The target is a bacterial DUF5615 domain-containing protein, with this sequence: MKPRFLLDENINRAIQRQLRRQHPSLEVLAVGDPGAPPSGTSDPDILNWIEENSYLLVTENRSTIPAHLSDHFASGRHIPGLFWVRPGAGVGRIIEELHLIWLASATEEYRDRTLFIPLD

Our starting antibody Fv has a heavy chain (HC) and a light chain (LC), each numbered sequentially: VH: EVQLVQSGAEVKKPGSSVKVSCKASGGSFSNSDISWVRQAPGQGLEWMGVIVLIRGTANYAQKFQGRVTITADESTSTAYMELSSLRSEDTAVYYCARSQNPISAFEYWGQGTLVTVSS VL: NFMLTQPHSVSESPGKTVTISCTRSSGSIDELFIQWYQQRPGSAPTTVIYENKYRPSGVPDRFSGSIDSSSNSASLTISGLKTEDEADYYCQSFDLDSMVTVFGGGTKLTVL

Predicted complex (target, then binder):
Amino acid sequence: MKPRFLLDENINRAIQRQLRRQHPSLEVLAVGDPGAPPSGTSDPDILNWIEENSYLLVTENRSTIPAHLSDHFASGRHIPGLFWVRPGAGVGRIIEELHLIWLASATEEYRDRTLFIPLD
Amino acid sequence: EVQLVQSGAEVKKPGSSVKVSCKASGGSFSNSDISWVRQAPGQGLEWMGVIVLIRGTANYAQKFQGRVTITADESTSTAYMELSSLRSEDTAVYYCARSQNPISAFEYWGQGTLVTVSS
Amino acid sequence: NFMLTQPHSVSESPGKTVTISCTRSSGSIDELFIQWYQQRPGSAPTTVIYENKYRPSGVPDRFSGSIDSSSNSASLTISGLKTEDEADYYCQSFDLDSMVTVFGGGTKLTVL
Repeated sequence: MKPRFLLDENINRAIQRQLRRQHPSLEVLAVGDPGAPPSGTSDPDILNWIEENSYLLVTENRSTIPAHLSDHFASGRHIPGLFWVRPGAGVGRIIEELHLIWLASATEEYRDRTLFIPLD
Repeated sequence: EVQLVQSGAEVKKPGSSVKVSCKASGGSFSNSDISWVRQAPGQGLEWMGVIVLIRGTANYAQKFQGRVTITADESTSTAYMELSSLRSEDTAVYYCARSQNPISAFEYWGQGTLVTVSS
Repeated sequence: NFMLTQPHSVSESPGKTVTISCTRSSGSIDELFIQWYQQRPGSAPTTVIYENKYRPSGVPDRFSGSIDSSSNSASLTISGLKTEDEADYYCQSFDLDSMVTVFGGGTKLTVL
């Protein structure tokens, strides 16, 4: 299965728009979109949603998500994967990295992993 | 249960290279990061670099850039650290350590490999 | 790049409480997590605190971690000190700017 991305509420929406424009077959939702979690959805509910729908989460939230991930895993649950956006990363570099992940990976490769993007 | 077992102690001459192995057992090998951390006699812990196993990408501390190479062989579940152009100040215990991601603690440590650099 | 500064040594009597500090030189201590490791002579380090304040299974509850944003520091507190707590202790964090792991200089705890 090709990767599908959910952008957290605070991610610059230009990333979503440019990904869709440049790569129309790449599936990307943002929190608040139709078919995505509503704006203001809690971290635990976001983690449940991505598990149930097989989405990779893209977020800047490093402060509260780690504790919620620990609780999620302790409950026997899993995530398809999570990417932390590095501070100061340019929009273009983030788009390039997500596109590369989509091209070169299957969703299953990132199960229960958390990584910074871009890696280099 | 995850275990990290390192290769045995080595005695090296200045200017040579050393390659230390770290074999992982238990759990999924590629589902983590492997770091190398050294400790000179009587000194503190010094991080050398990491390999992000899912991507096969290594990143190094600036001090070691150009002298260290970190690699992995998924078929044997083994990570390697090679340090070249050895000097006497490279005498240390070298540890491999496993973490889930860059901001997590090192949950598992190898037993350490003493590398002695002397003429 | 930031540094984590620890006292070189601390000492205290059995049964008492000791606090080991870890001060971040630049940027906020709150930016990312602080880990704490215990290292006995001749052994690999082991984790005693992760993600600022949590204990791995098997670590006694007399070990605790805390963050003080106003002093830009983390602390490891060991209450009810035992002679077996005599070891070197390291704090550790991650530098997002350079993408490298940072260890504190280490603190030798002596239990007198």

Every structure and binding effect you meet here is computed, and none is measured.

## Design 1: LC M99W

We begin in CDR-L3, where LC M99 rests against target R86 and F116, and replace it with tryptophan. Carrying M99W, the binder is predicted to be greatly impaired relative to the parent sequence, meaning our best design so far. No reliable pose emerges, so we can only infer that the rigid indole is too bulky here.

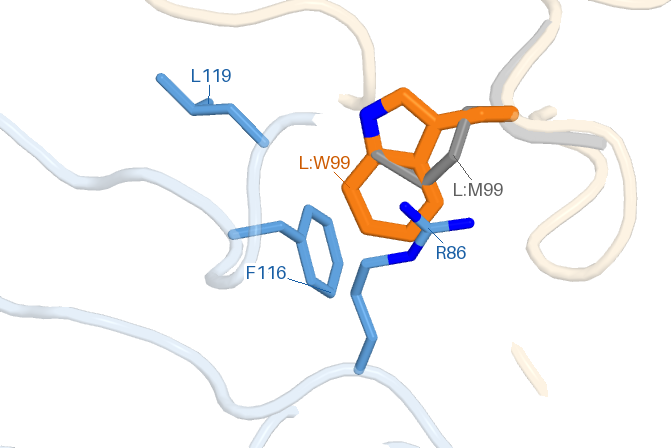
LC M99W is laid onto the parent pose, with the old side chain gray, the new one orange, and target R86, F116 and L119 blue. Dashes in these pictures mark polar contacts in a single prediction; the text follows the consensus of the predictions, so the two can differ.

## Design 2: HC S32W

HC S32, in CDR-H1, just grazes target R113. If the binder undergoes S32W, its complex is expected to form less readily. We cannot place the tryptophan dependably, but it may crowd a loop that accommodates a small serine.

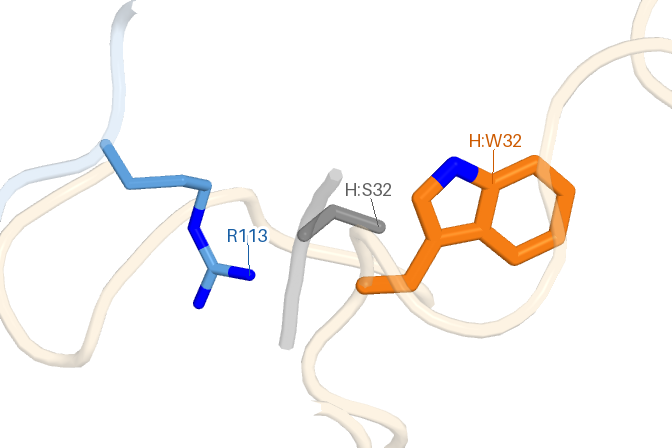
HC S32W appears beside target R113.

## Design 3: HC N31D and I54V

Now take two replacements together. HC N31 brushes target R111 and R113, while HC I54, in CDR-H2, lies against target Y110 and L115. Bottom line on N31D with I54V: much poorer predicted binding. The new contacts are uncertain. Valine may lose some packing, but we cannot separate that from the aspartate's effect.

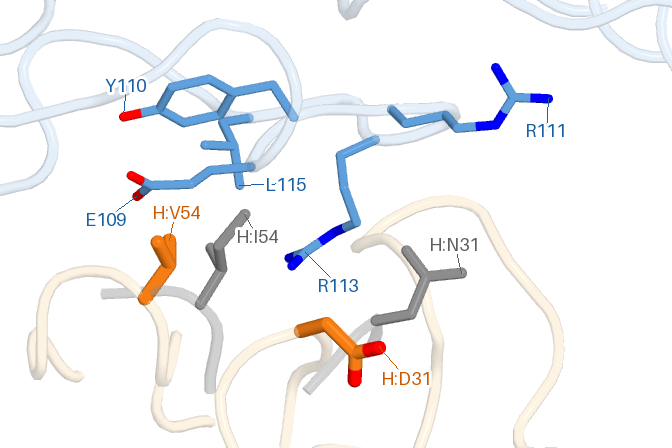
HC N31D and I54V appear with target E109, Y110, R111, R113 and L115.

## Design 4: LC M99Q

Back at LC M99, against target R86 and F116, we try glutamine. In our computational screen, M99Q is predicted to weaken binding, and it yields no clear pose. Glutamine has similar reach, so perhaps it gives up methionine's hydrophobic contact without gaining enough in return.

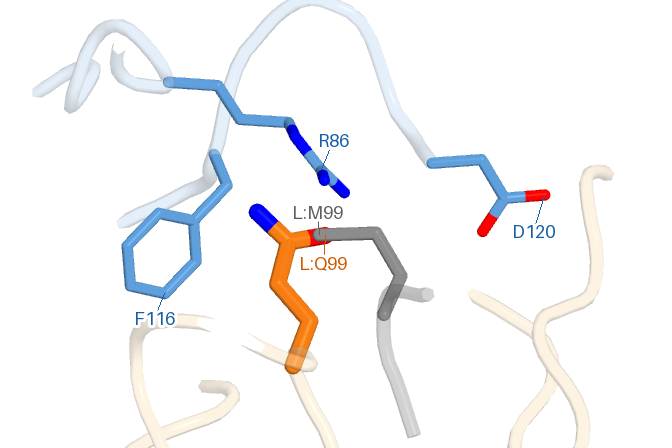
LC M99Q is shown with target R86, F116 and D120.

## Design 5: HC N101D

In CDR-H3, HC N101 touches target T114 and hydrogen-bonds to it. Edited by N101D, this binder is expected to bind less strongly. Its placement is unresolved, but consider the chemistry: aspartate keeps the shape while losing a hydrogen-bond donor and adding charge. Either could matter.

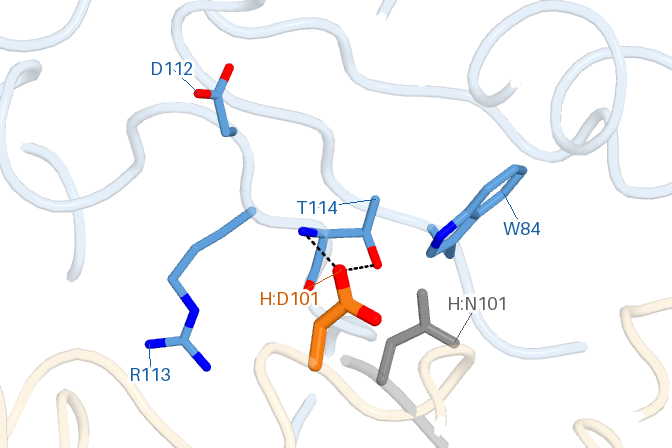
HC N101D appears among target W84, D112, R113 and T114.

## Design 6: HC N101Y

The same asparagine, bonded to target T114, now becomes tyrosine. Carrying HC N101Y, the binder is predicted to bind far worse than the parent sequence. We get no trustworthy geometry, though a large ring probably cannot reproduce the small amide's hydrogen bonding.

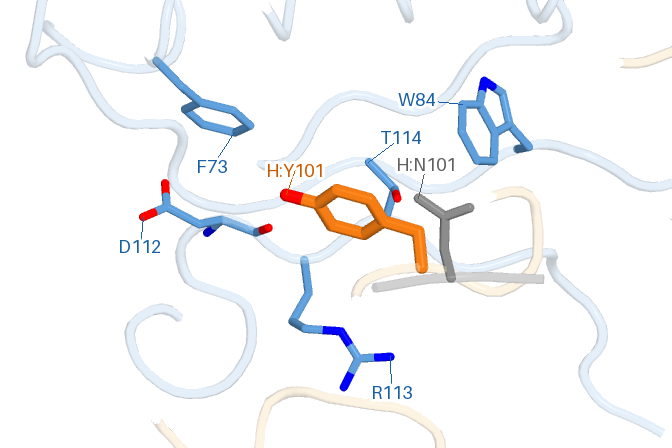
HC N101Y is laid onto the parent pose near target F73, W84, D112, R113 and T114.

## Design 7: HC I54M and LC E51G

HC I54 sits against target Y110 and L115, and LC E51, in CDR-L2, lightly touches target S70. If the binder undergoes I54M and E51G, its complex is predicted to form less readily. Both replacements add flexibility, one in the side chain and one in the backbone. With no settled pose and neither tested alone, we cannot assign the loss.

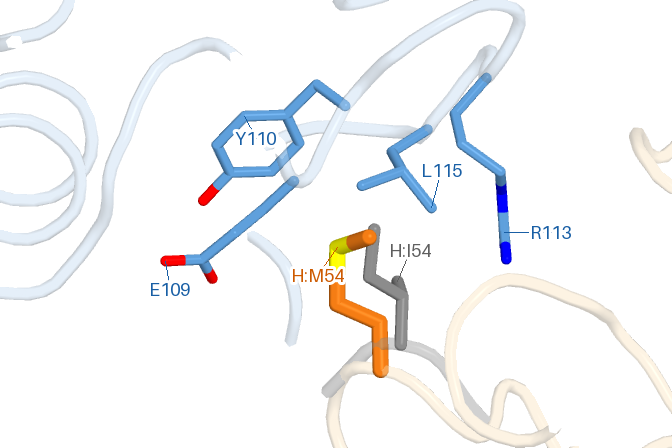
HC I54M is shown with target E109, Y110, R113 and L115.

## Design 8: HC I103W and LC M99Q

HC I103, in CDR-H3, contacts target W84 and F116, while LC M99 meets target R86 and F116. Bottom line on I103W with M99Q: binding is probably poorer in the prediction. No dependable structure explains this. Since M99Q is unfavorable alone, we learn little about the tryptophan.

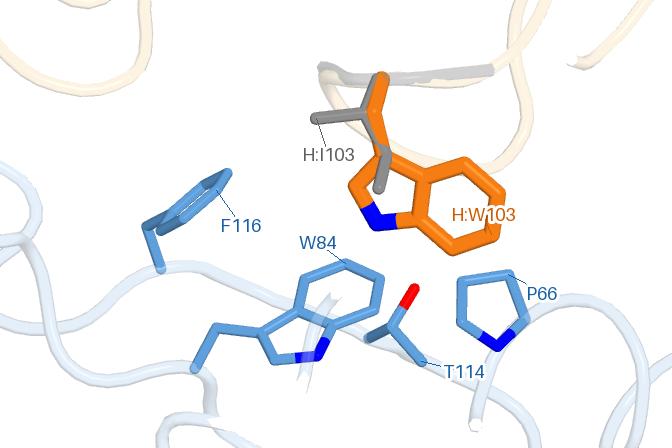
HC I103W is laid onto the parent pose beside target P66, W84, T114 and F116.

## Design 9: HC Q100E

HC Q100, also in CDR-H3, makes only glancing contact with target R113. Our screen predicts that Q100E weakens binding greatly. You might expect an acid to suit a nearby arginine, yet no convincing pose appears, and the contacts do not explain the loss. The parent sequence is still our starting one.

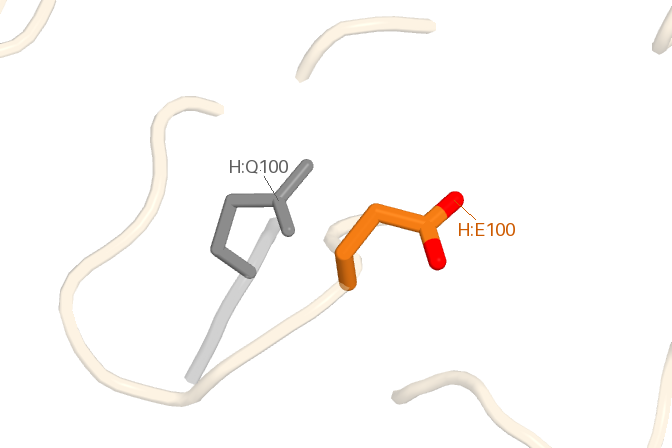
HC Q100E is shown with no target residue close enough to draw.

## Design 10: LC M99E

LC M99, resting on target R86 and F116, now becomes glutamate. Edited by M99E, the binder is expected to bind more strongly. Glutamate keeps both contacts and adds a salt bridge to target R86. Because the similarly shaped glutamine loses ground, charge is the likely reason. This becomes the parent sequence.

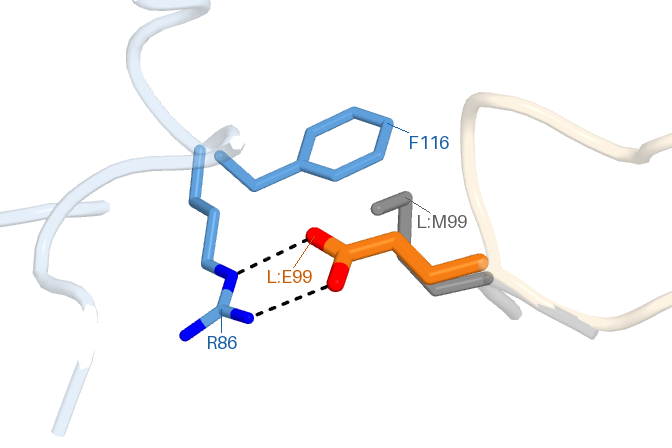
LC M99E appears with target R86 and F116, the old binder laid onto the new pose.

## Design 11: HC R55K

In CDR-H2, HC R55 forms a salt bridge with target E97 and leans on target L119. Carrying R55K, the binder is predicted to be severely impaired relative to the parent sequence. Its pose is undetermined. Lysine preserves the charge, which suggests that arginine's reach or its broad hydrogen-bonding group matters.

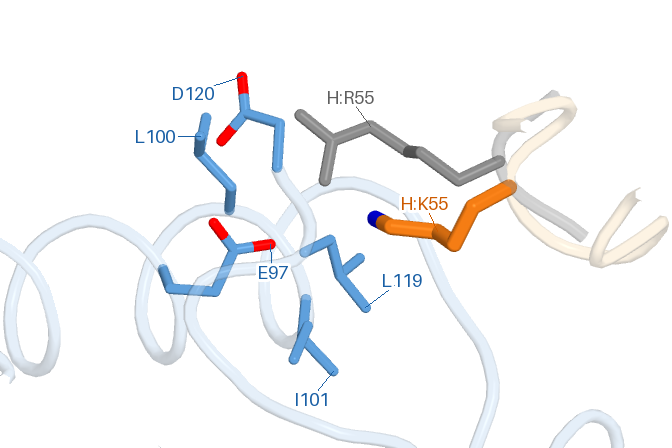
HC R55K appears with target E97, L100, I101, L119 and D120.

## Design 12: LC L96M

LC L96, in CDR-L3, nestles against target R62, W84 and F116. If the binder undergoes L96M, its complex is predicted to form much more readily. Methionine retains those partners, and its backbone now hydrogen-bonds to target R62. Its longer, unbranched side chain may let the loop settle more favorably. We carry M96 forward alongside LC E99.

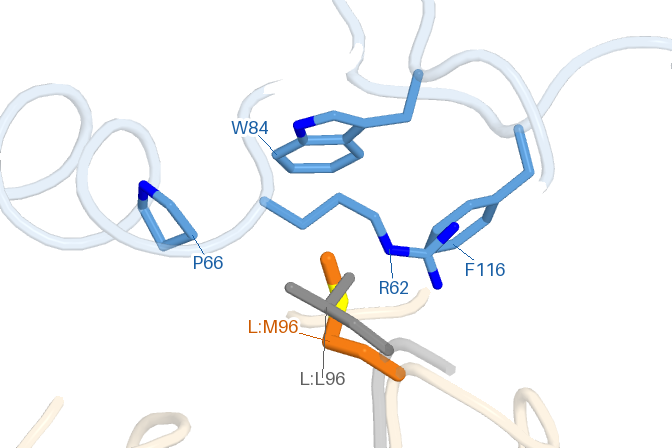
LC L96M is shown among target R62, P66, W84 and F116.

## Design 13: LC Y54L

In CDR-L2, LC Y54 hydrogen-bonds to target D71 and rests on A74 in the same target helix. Bottom line on Y54L: poorer predicted binding. Leucine loses both contacts and merely skims target S70. Tyrosine's reach and hydroxyl seem useful, and it stays.

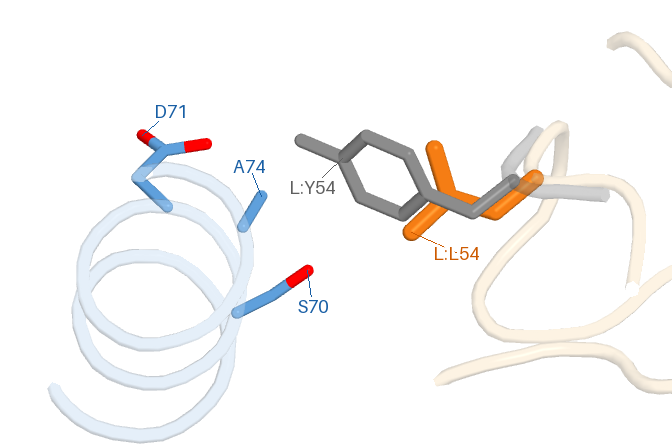
LC Y54L appears beside target S70, D71 and A74.

## Design 14: HC I103W

In the current parent sequence, HC I103 only brushes target P66, T114 and F116. In our computational screen, I103W alone is predicted to weaken binding. Yet tryptophan meets target L69, F73 and W84 and hydrogen-bonds to target T114. HC I54 also regains target L115, and HC N101 its bond to target T114. These gains do not explain the outcome, although strain might offset them. We keep isoleucine.

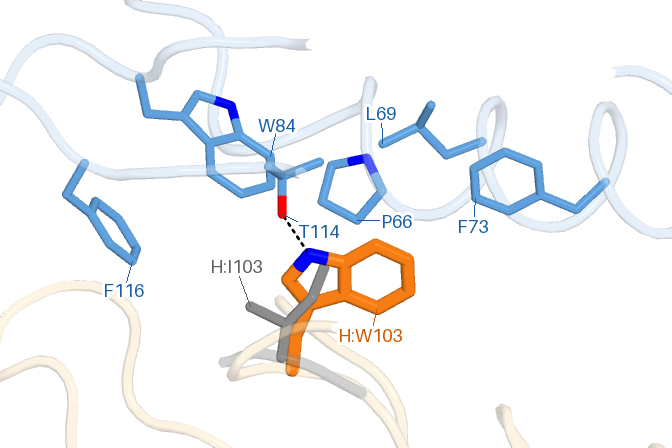
HC I103W appears among target P66, L69, F73, W84, T114 and F116.

## Design 15: HC I54F and LC E99W

HC I54 now contacts target E109 and Y110, while LC E99 pairs with target R86 and touches target F116. Edited by I54F and E99W, the binder is expected to bind far less strongly. No clear arrangement emerges. Tryptophan removes the salt bridge and is already unfavorable here in design 1, so it could account for the loss, leaving phenylalanine's effect unknown.

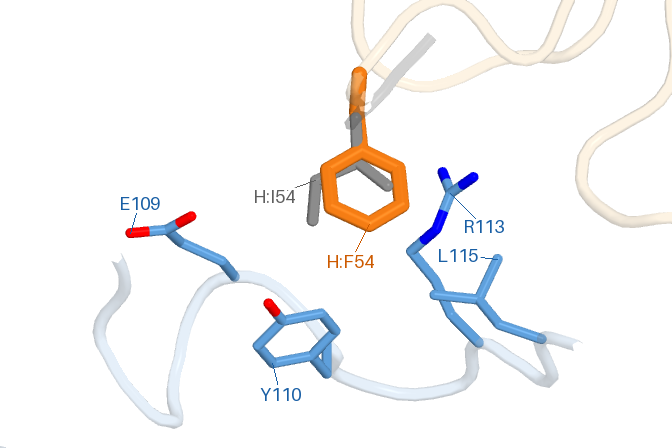
HC I54F is shown with target E109, Y110, R113 and L115.

## Design 16: HC S30R and LC M96W

HC S30, in CDR-H1, has no lasting target contact. LC M96 lies against target R62, W84 and F116, with its backbone bonded to that arginine. Carrying S30R and M96W, the binder is predicted to improve on the parent sequence, and both replacements go forward.

LC W96 loses the backbone bond but keeps the packing and extends it to target P66, while HC R30 just grazes target E109 and R113. Elsewhere, HC N31 gains a hydrogen bond to target R113, HC R55 gains one to the backbone of target F116, and HC I54 reaches target L115. LC L32 loses target P66, and LC F33 loses target S70. Broader coverage by tryptophan is a plausible reason, but neither replacement can take the credit alone.

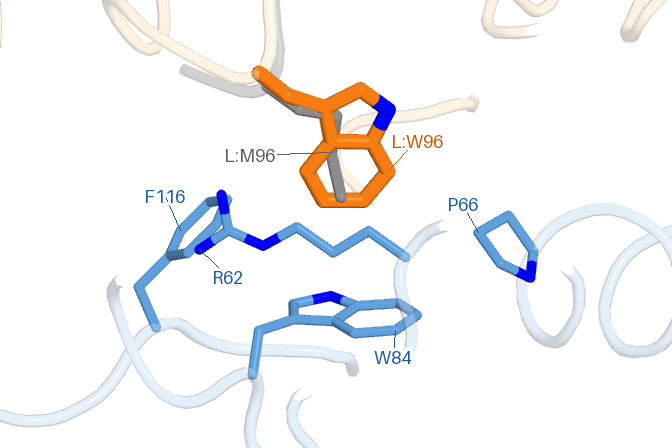
LC M96W appears among target R62, P66, W84 and F116.

## Design 17: HC N101V

HC N101 now lies against target R113 and T114, hydrogen-bonding to the backbone of target D112 and T114 and to that threonine's side chain. If the binder undergoes N101V, its complex is expected to form far less readily. The modelled pose changes, putting valine against target Q18 and G92. Its side chain cannot hydrogen-bond, so the original site probably loses an anchor. Asparagine stays.

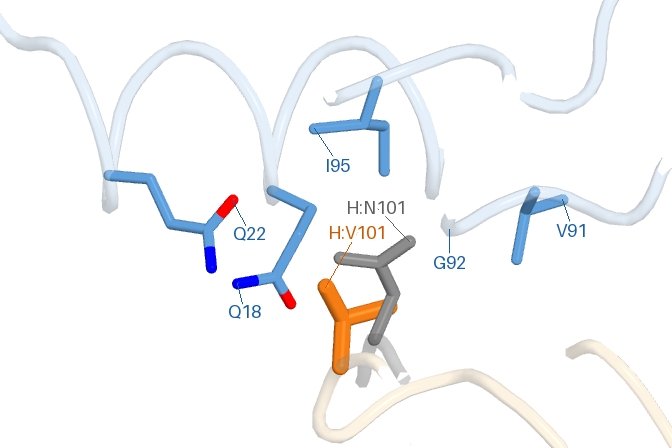
HC N101V appears near target Q18, Q22, V91, G92 and I95, the old binder laid onto the new pose.

## What the predictions favor

The best of the series is design 16, carrying HC S30R, LC L96W and LC M99E, with far better predicted binding than the start. Here is its sequence: VH: EVQLVQSGAEVKKPGSSVKVSCKASGGSFRNSDISWVRQAPGQGLEWMGVIVLIRGTANYAQKFQGRVTITADESTSTAYMELSSLRSEDTAVYYCARSQNPISAFEYWGQGTLVTVSS VL: NFMLTQPHSVSESPGKTVTISCTRSSGSIDELFIQWYQQRPGSAPTTVIYENKYRPSGVPDRFSGSIDSSSNSASLTISGLKTEDEADYYCQSFDWDSEVTVFGGGTKLTVL

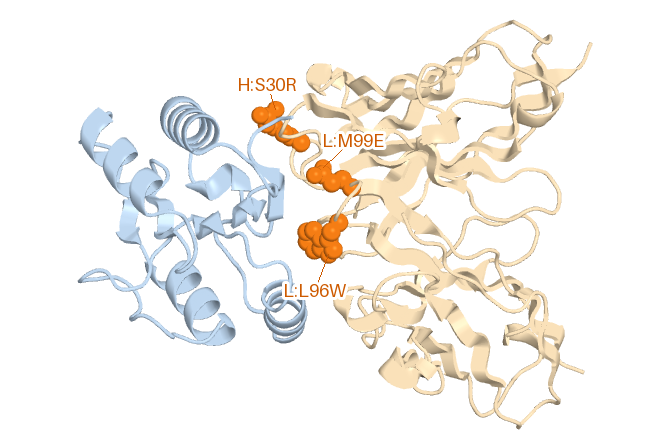
The whole final complex shows the target in pale blue, the binder in pale orange, and side chains differing from the start as orange spheres.

So what does this target want? The predictions favor hydrophobic cover over target F116, W84 and P66, shared among HC P102 and I103 and LC F33, F94 and W96. At LC 96, methionine outranks leucine, and tryptophan does better still in company with HC R30. HC I54 covers target Y110 and L115, though its alternatives appear only in paired replacements.

Around that patch, they favor matched charges: LC E99 with target R86, HC R55 with target E97, HC D33 with target R113, and LC K53 with target D71. They also favor precise hydrogen bonding, from asparagine at HC 101 to target D112 and T114, and from tyrosine at LC 54 to target D71.

They argue against tryptophan at HC 32, HC 103 and LC 99, acids at HC 100 and 101, tyrosine or valine at HC 101, and even lysine at HC 55. In these models, neither extra contact nor the matching charge is enough unless the side chain also suits its position.